Designing a minibinder against a Didymodactylos carnosus sulfotransferase domain

The chemical problem at this site is to satisfy two kinds of surface at once. A target strand offers backbone groups that need hydrogen-bond partners, while the helices and loops around it mix greasy side chains with charged ones. Our target is a sulfotransferase domain-containing protein from Didymodactylos carnosus, and our binder has 71 residues. All structures and binding outcomes here are computational predictions, and none is measured by experiment.

The target sequence: MKVARLHMKHIEQLMSTVKNDLNLKVVFLVRDPRGIYSSRKAMDWCVNTPCIDVQNLCNEMRVDLKVFRRLKQSNPNQFNLIKYEDLSSNPERETRILFKQLQIPYTKTVQRFLETHTSEKIHSNDVDNPYSTKRNSRVTAFQWRNRLNITEINQIQNLCEDVLFELNYDNSTTLLNNRIKL

The starting binder: MIFEVETKRGSNETLAKQLLEELPDGTRTLFLIIVDGRTNRIKAIIVAEPKSDEDIRALAREIGRMLDEAS

Computed backbone of the complex, before any changes:
């Protein structure tokens, strides 16, 4: 059984083995670890396995961001990172910005493909339409706020504090923690 | 053209989708979009400018190897 868990180290290896004249560019898609955890909780294959471990999640993201920073610094026109929340909130605007930054040709075919694959949930065009992928993506991006309790949110914010800060995610609870420390 | 790397696991269909676009100036842009087969969520987008069909095949082999290592 193969379920690919792509990490930036795999991208780094790929870059080292392909011909330079292919002009490879890579977009790394990230998400708020609180959203990732909330999604993992809903998956039976994850819940009773190491997949649900918050420390492992935060460590994986931390390592990926370290590799990404190195690749971006050495190859600034070849690497970009986009947040799932930004893409899901305004996919047309965000894809245009991204294509311009990487000098990637803008086509409606690729834009439509990205828009249809920004959802966290397994989607069919089910009978609950208008549950289109676009609508579900925007709702899904922030559902963790309603689905996680404060204990879970605090755990993730404590263990992933550096990740949340580097990616500029909402740090309102982190601000409260800083006031407590003062 | 869409190129797909399929998994043999029950619910997964593809780990990568390939889109090849040719621009009016004749340049070719290959998009390799890696998705989670269970959620159809994009994990990464790899973009290349192949000069030949062999470039496309060679890159597809390297992506397949990468996905095998990531499993």
């Amino acid at each position: 059984m193969k379920v690919a868990r792509l990490h930036m180290k795999h991208i780094e290896q790929l870059m080292s083995t392909v011909k330079n004249d292919l002009n490879l560019k890579v977009v790394f898609l990230v998400r708020d670890p609180r959203g990732i955890y909330s999604s993992r909780k809903a998956m039976d294959w994850c819940v009773n396995t190491p997949c649900i471990d918050v420390q492992n999640l935060c460590n994986e993201m931390r390592v990926d961001l370290k590799v990404f920073r190195r690749l971006k610094q050495s190859n600034p026109n070849q690497f970009n990172l986009i947040k799932y929340e930004d893409l899901s909130s305004n996919p047309e605007r965000e894809t245009r910005i991204l294509f311009k930054q990487l000098q990637i040709p803008y086509t409606k075919t690729v834009q439509r493909f990205l828009e249809t694959h920004t959802s966290e949930k397994i989607h069919s065009n089910d009978v609950d339409n208008p549950y289109s992928t676009k609508r579900n993506s925007r709702v899904t991006a922030f559902q963790w706020r309603n689905r996680l309790n404060i204990t879970e949110i605090n755990q993730i914010q404590n263990l992933c504090e550096d990740v949340l800060f580097e990616l500029n995610y909402d740090n309102s609870t982190t601000l409260l923690n800083n006031r407590i420390k003062l | 053209m869409i190129f797909e790397v399929e998994t043999k696991r029950g619910s997964n269909e593809t780990l990568a989708k390939q889109l090849l676009e040719e621009l009016p100036d004749g340049t070719r842009t290959l998009f390799l979009i890696i998705v989670d087969g269970r959620t159809n969520r994009i994990k990464a987008i790899i973009v290349a400018e192949p000069k030949s069909d062999e470039d496309i095949r060679a890159l597809a082999r390297e992506i397949g190897r990468m996905l095998d290592e990531a499993s």

At the outset, the binder's third strand pairs with the target's backbone at Lys25, Val27 and Leu29. Its first two strands face target Ile104, Val110 and Phe113, and its helix lies along target His10, Leu14 and Val18. We compare each mutant with the reference, the best design so far. Replacements are always in the binder, and the partners they touch are always in the target.

1. We begin with T14L and E69W. Thr14, on the first strand, has no steady partner, and Glu69, on the helix, only grazes target His10. In terms of predicted binding, the pair makes the binder superior to the starting design, and it becomes the reference. Leu14 now meets target Ala4, Arg5 and Leu6, while Trp69 lies against Lys9, His10 and Gln13. Either could help by burying more surface.

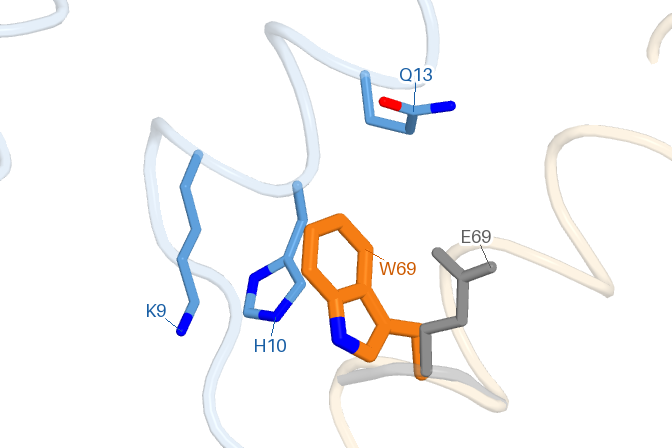
E69W beside target Lys9, His10 and Gln13, with the old side chain gray, the new one orange and target residues blue. These views use one predicted model apiece and draw its polar contacts as dashes; a bond that most other predictions lack is treated as absent in the text.

2. Next come E21D and S71G. Glu21 rests on target Thr107, and the terminal Ser71 makes a backbone hydrogen bond to Lys2. The binder bearing both is predicted to stick as well as the reference, which stays. Asp21 hydrogen-bonds to Thr107 and touches Val110, while Gly71 keeps the backbone bond, which needs no side chain.

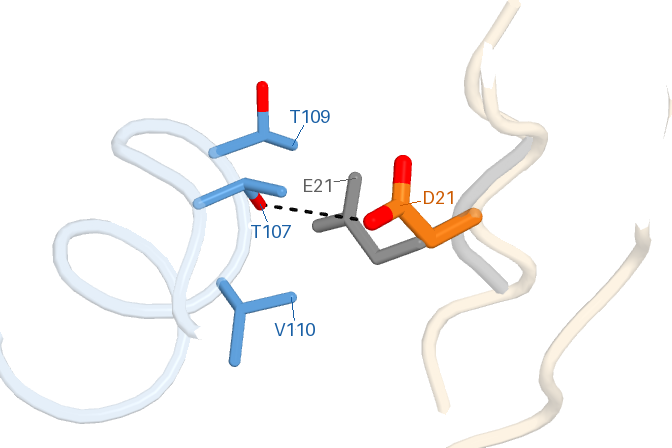
E21D with target Thr107, Thr109 and Val110.

3. Now take N12Y, L19D and D55S. Asn12 brushes target Ala4, Leu19 covers Val110 and Phe113, and Asp55 leans on Leu22. Predicted affinity is greatly diminished, and the model cannot place the binder reliably. A carboxylate facing a greasy patch is a plausible culprit, though the other replacements could contribute.

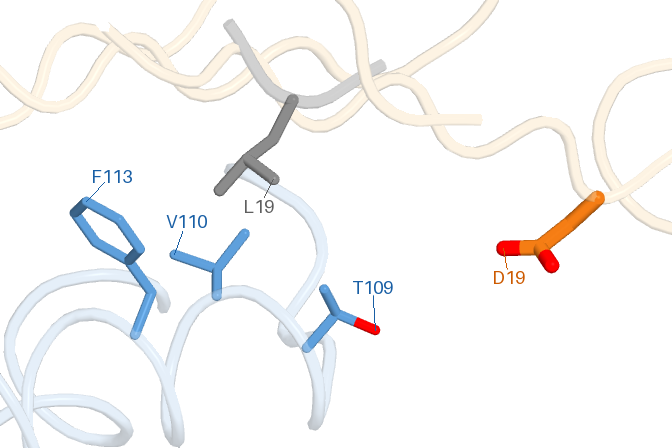
L19D, laid onto the earlier design's pose, with target Thr109, Val110 and Phe113.

4. This mutant combines L19V, F31G and N40L. Leu19 sits on target Val110 and Phe113, Phe31 on Phe99, Ile104 and Val110, and Asn40 hydrogen-bonds to His117. Applied to the reference, the set strongly disfavors binding in the model. Val19 shifts to Thr109, Gly31 holds nothing, and Leu40 hardly reaches His117. Removing the ring probably leaves a hydrophobic hollow unfilled.

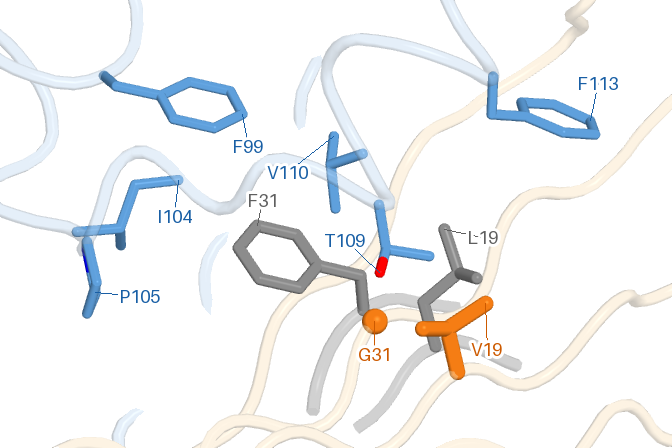
L19V and F31G with target Phe99, Ile104, Pro105, Thr109, Val110 and Phe113.

5. Consider E13R, A58E and I63V. Neither Glu13 nor Ala58 has a steady partner, and Ile63 touches target Leu14. These replacements are predicted to make the binder superior to the reference, and we carry all three forward. Glu58 forms a salt bridge with target Lys19, Val63 keeps the leucine contact, and Arg13 skims Ala4. The new charge pair is the likeliest explanation, although it is not tested alone.

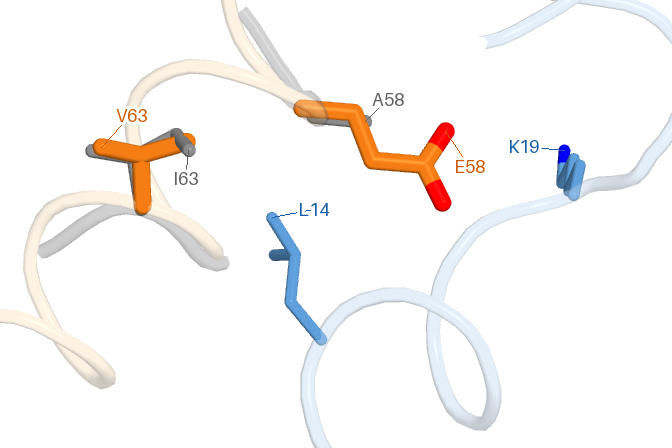
I63V and A58E with target Leu14 and Lys19.

6. Here we have K17R and V47I. Lys17 lies on target Phe113, while Val47 pairs with the Lys25 backbone and touches Ile104. The binder bearing them is expected to stick as well as the reference, so neither is kept. The contacts persist, as you might expect when one long cation replaces another and a branched side chain gains a carbon.

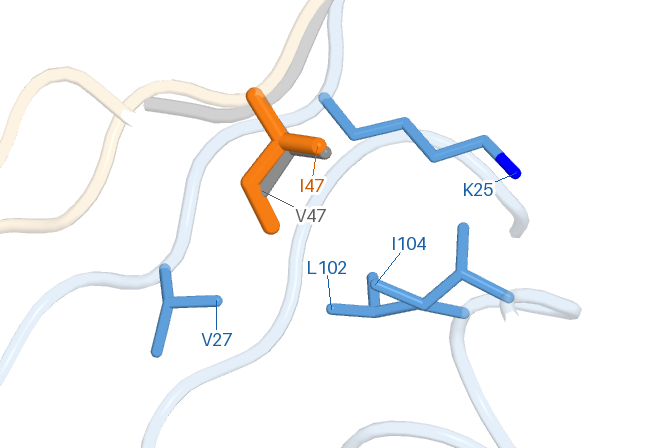
V47I with target Lys25, Val27, Leu102 and Ile104.

7. V47I returns, this time with T29R. Thr29, on the second strand, is only just in reach of target Pro105. Computed affinity is retained, and the reference stands. Arg29 hydrogen-bonds to Thr107 and the Pro105 backbone, but binder Leu23 loses Pro105 and binder Phe31 loses Ile104. The gains and losses may cancel.

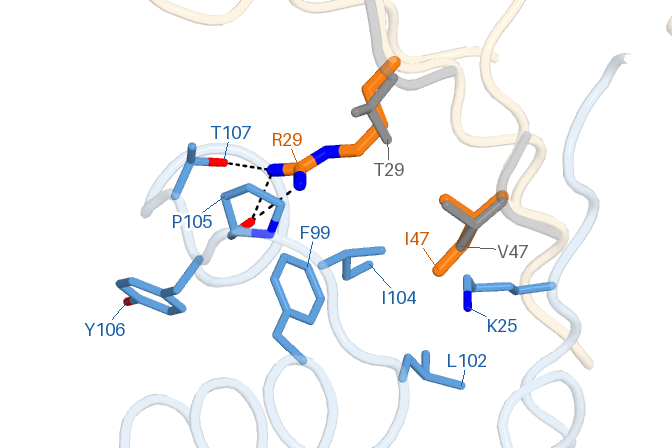
V47I and T29R with target Lys25, Phe99, Ile104, Pro105 and Thr107.

8. Now V47I is paired with G37A, at a loop glycine with no steady partner. Applied to the reference, the pair is predicted to be binding-neutral, and we leave it behind. Ala37 finds no partner either, and the extra contact between Ile47 and target Lys25 apparently adds little.

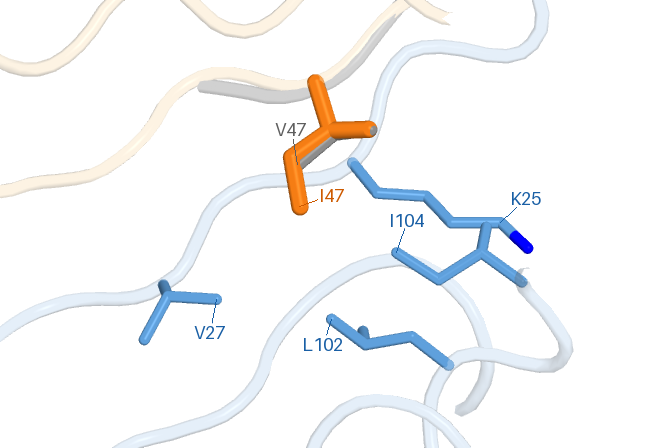
V47I with target Lys25, Val27, Leu102 and Ile104.

9. This time V47I comes with E49Q and W69A. Glu49 hydrogen-bonds to target Asn23 and the Leu22 backbone, and Trp69 covers Lys9, His10 and Gln13. In terms of modelled binding, the mutant is on par with the reference, which we keep. Gln49 preserves the hydrogen bonds, but Ala69 scarcely touches His10. So the tryptophan looks dispensable, hinting that T14L matters more in mutant 1.

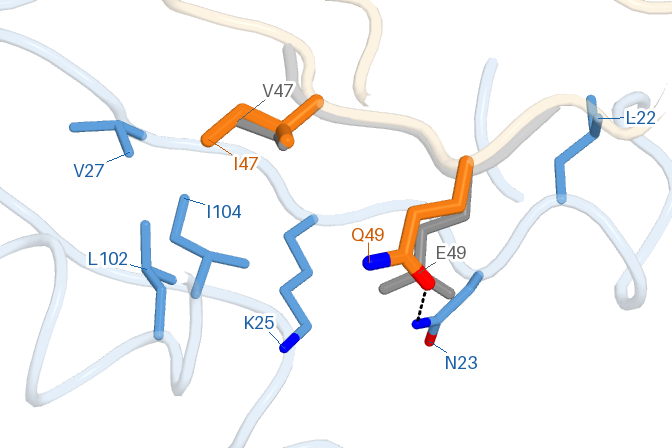
V47I and E49Q with target Leu22, Asn23, Lys25 and Ile104.

10. We turn to E21N, R41K and I46W. Glu21 touches target Thr107, Arg41 bridges to Glu120 while sitting near the like-charged Arg31, and Ile46 contacts Leu24. This binder is predicted to stick far worse than the reference, and no dependable complex emerges. Tryptophan may be too bulky beside the paired strands, but we cannot separate the three effects.

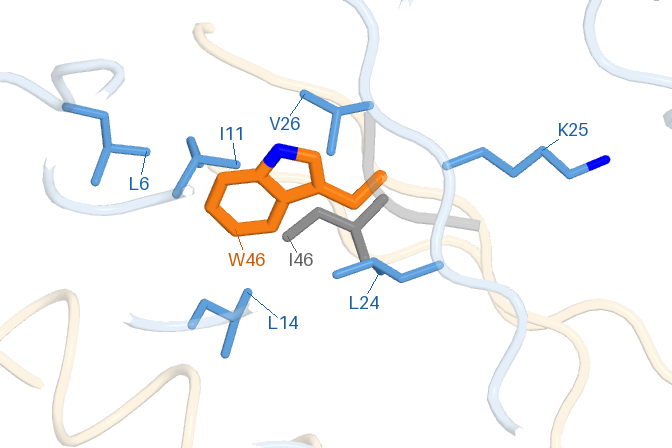
I46W with target Leu6, Ile11, Leu14, Leu24 and Val26.

11. The next replacements are L19Q and V47N. Leu19 covers target Val110 and Phe113, and Val47 meets Ile104 and the Lys25 backbone. Predicted affinity improves, and this becomes the reference. Gln19 moves to Thr109, while Asn47 keeps the valine's contacts. Elsewhere, binder Glu21 hydrogen-bonds to Thr107, Thr29 reaches Pro105, and Ile45 trades its side-chain contact with Val27 for one with Phe99. The sheet may settle more comfortably, but the contacts do not clearly explain the gain.

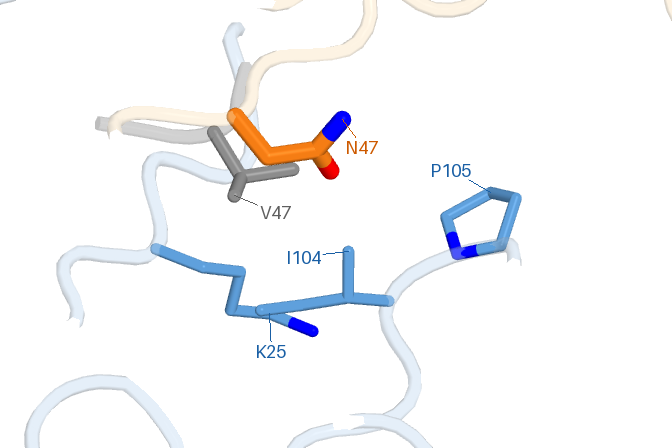
V47N with target Lys25, Ile104 and Pro105.

12. Now come N12F, L23A and F31I. Asn12 touches target Met1, Leu23 touches Pro105, and Phe31 spans Phe99, Ile104 and Val110. Together the replacements strongly disfavor binding in the model, leaving the binder's position uncertain. Shrinking two side chains on the same hydrophobic patch probably costs too much, and the new ring at position 12 may also interfere.

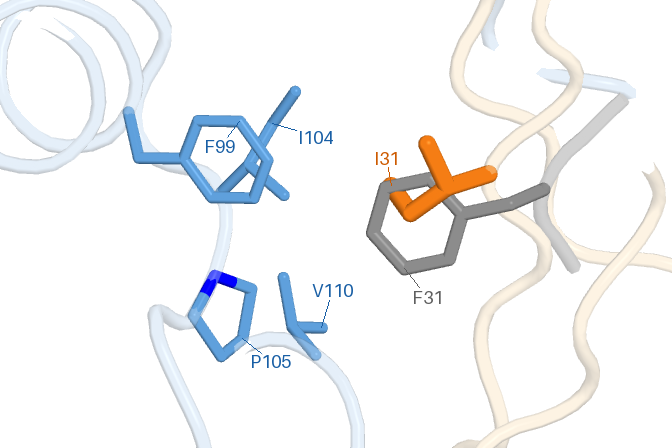
F31I with target Phe99, Ile104, Pro105 and Val110.

13. Take L14A and E62N. Binder Leu14 rests against target Ala4 and Leu6, and Glu62 against Val18. The pair is expected to make the binder inferior to the reference. Ala14 has no steady contact, and Asn62 only brushes target Leu14, Thr17 and Val18. Both seem too short, which fits a useful role for the binder's leucine without proving it.

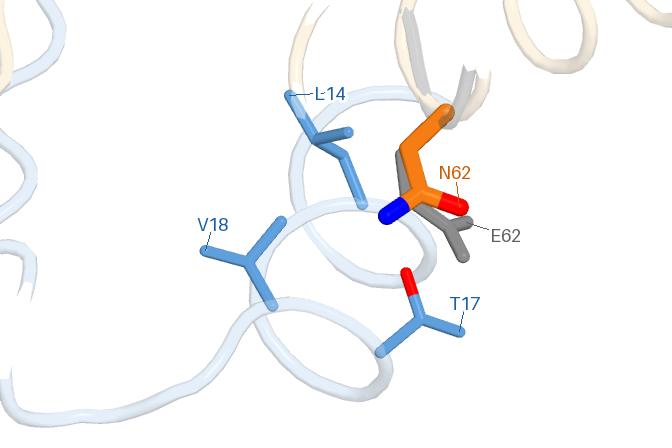
E62N with target Leu14, Thr17 and Val18.

14. Here the replacements are F31R and N47P. Phe31 occupies the patch around target Phe99, and Asn47 touches Ile104 and pairs with the Lys25 backbone. The binder bearing them is expected to stick far worse than the reference, and its placement is unreliable. Either could be responsible: arginine brings charge into a greasy site, and proline lacks the backbone NH used in strand pairing.

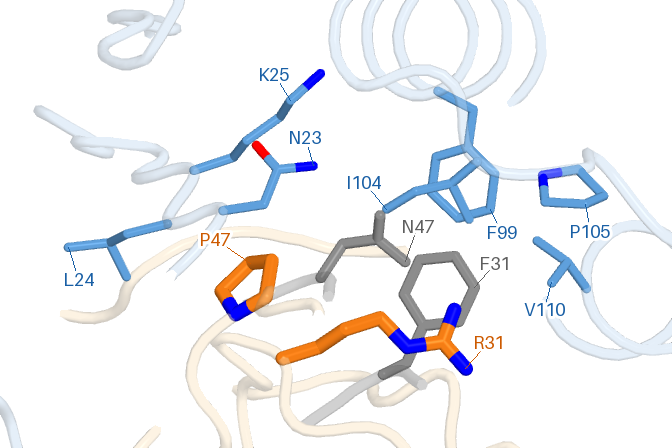
N47P and F31R with target Lys25, Phe99, Ile104 and Val110.

15. We move to T39I and S71Y. Thr39, in a loop, has no steady partner, and Ser71 bonds through its backbone to target Lys2. Computed affinity is greatly diminished, with no trustworthy arrangement of the complex. Tyrosine might crowd the target's N-terminal segment, but the known contacts do not account for so large a loss.

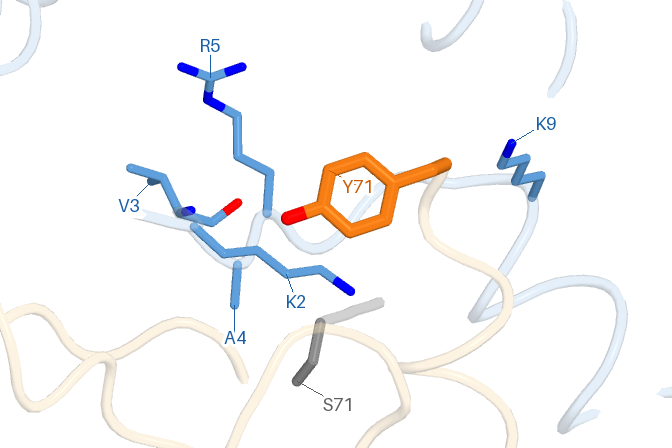
S71Y, laid onto the earlier design's pose, with target Lys2, Val3, Ala4, Arg5 and Lys9.

16. Consider L23V and N47F. Leu23 touches target Pro105, and Asn47 meets Ile104 and the Lys25 backbone. Applied to the reference, the pair is predicted to disfavor binding. Val23 keeps Pro105, and Phe47 adds contacts with Lys25, Phe99 and Leu102. However, binder Phe31 loses Phe99, Thr29 loses Pro105, and Glu21 loses its hydrogen bond to Thr107. The new ring may be displacing its neighbors.

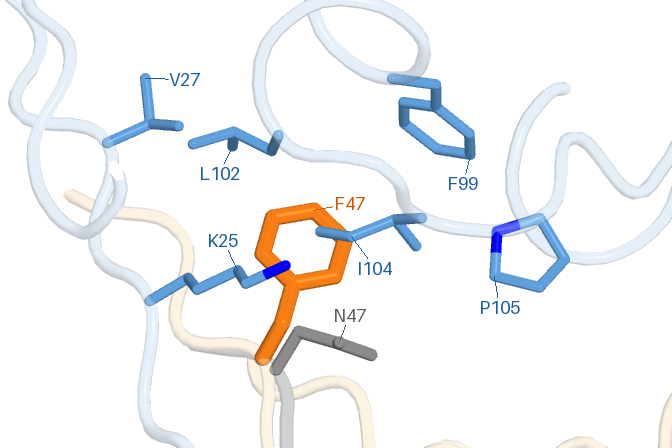
N47F with target Lys25, Phe99, Leu102, Ile104 and Pro105.

17. Next are K17I and I42V. Lys17 lies on target Phe113, and Ile42 contacts Leu29, Phe113 and His117. In terms of predicted binding, this mutant is far inferior to the reference. Ile17 hardly reaches Phe113, and Val42 retains only Leu29. The likely cost is uncovering that phenylalanine from two directions.

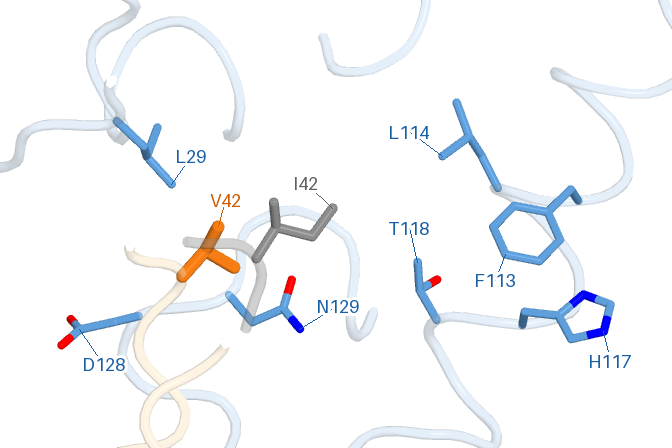
I42V with target Leu29, Phe113, Leu114 and His117.

18. This mutant carries N12L, K17S and S71W. Asn12 touches target Met1, Lys17 touches Phe113, and Ser71 hydrogen-bonds to Lys2. It is predicted to stick far worse than the reference. Leu12 grazes Ala4, Ser17 has no steady partner, and Trp71 leans on Lys2 without the hydrogen bond. Each replacement echoes an earlier loss, so none can take the blame alone.

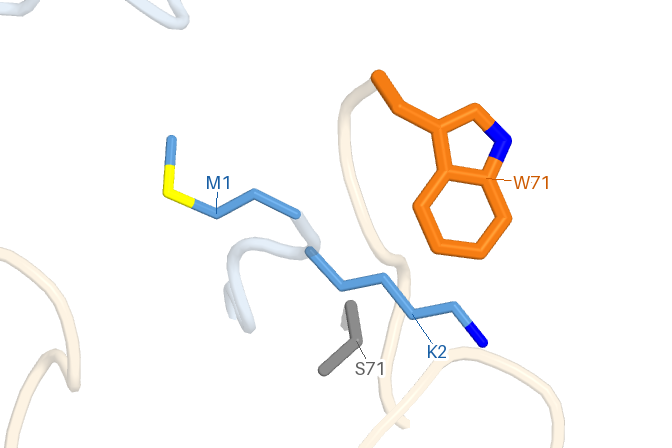
S71W, with the old binder laid onto the new pose, beside target Met1 and Lys2.

The best design overall is mutant 11, carrying E13R, T14L, L19Q, V47N, A58E, I63V and E69W. It is predicted to bind far better than the start, and the model is confident of its interface.

Its sequence: MIFEVETKRGSNRLLAKQQLEELPDGTRTLFLIIVDGRTNRIKAIINAEPKSDEDIRELAREVGRMLDWAS

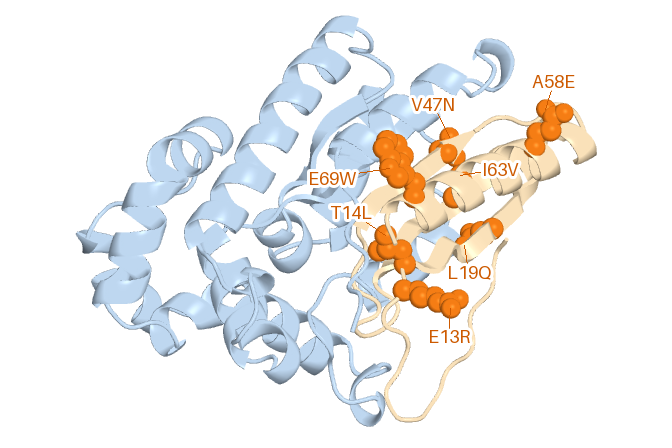
The whole final complex, with the target pale blue, the binder pale orange and side chains that differ from the start as orange spheres.

So what does this target want? Since the replacements come in groups, our reading of individual positions is an inference. The predictions favor intact backbone pairing through binder positions 43, 45 and 47, with a modest side chain such as asparagine at 47. They favor Phe31 against target Phe99, Ile104 and Val110, with Leu23 nearby on Pro105. Target Phe113 appears best covered by Ile42 and a long lysine or arginine at 17. The predictions also favor a leucine at 14 against target Leu6, a neutral glutamine at 19, and a glutamate at 58 facing target Lys19. Positions 29, 37 and 69 seem more forgiving.

The predictions argue against shrinking or charging Phe31, shortening positions 17 and 42, and placing proline or large rings in the pairing strand. Bulky hydrophobic side chains at 12 and 71 also appear only in mutants with large predicted losses. An added contact seems worthwhile here only if the neighboring residues keep theirs.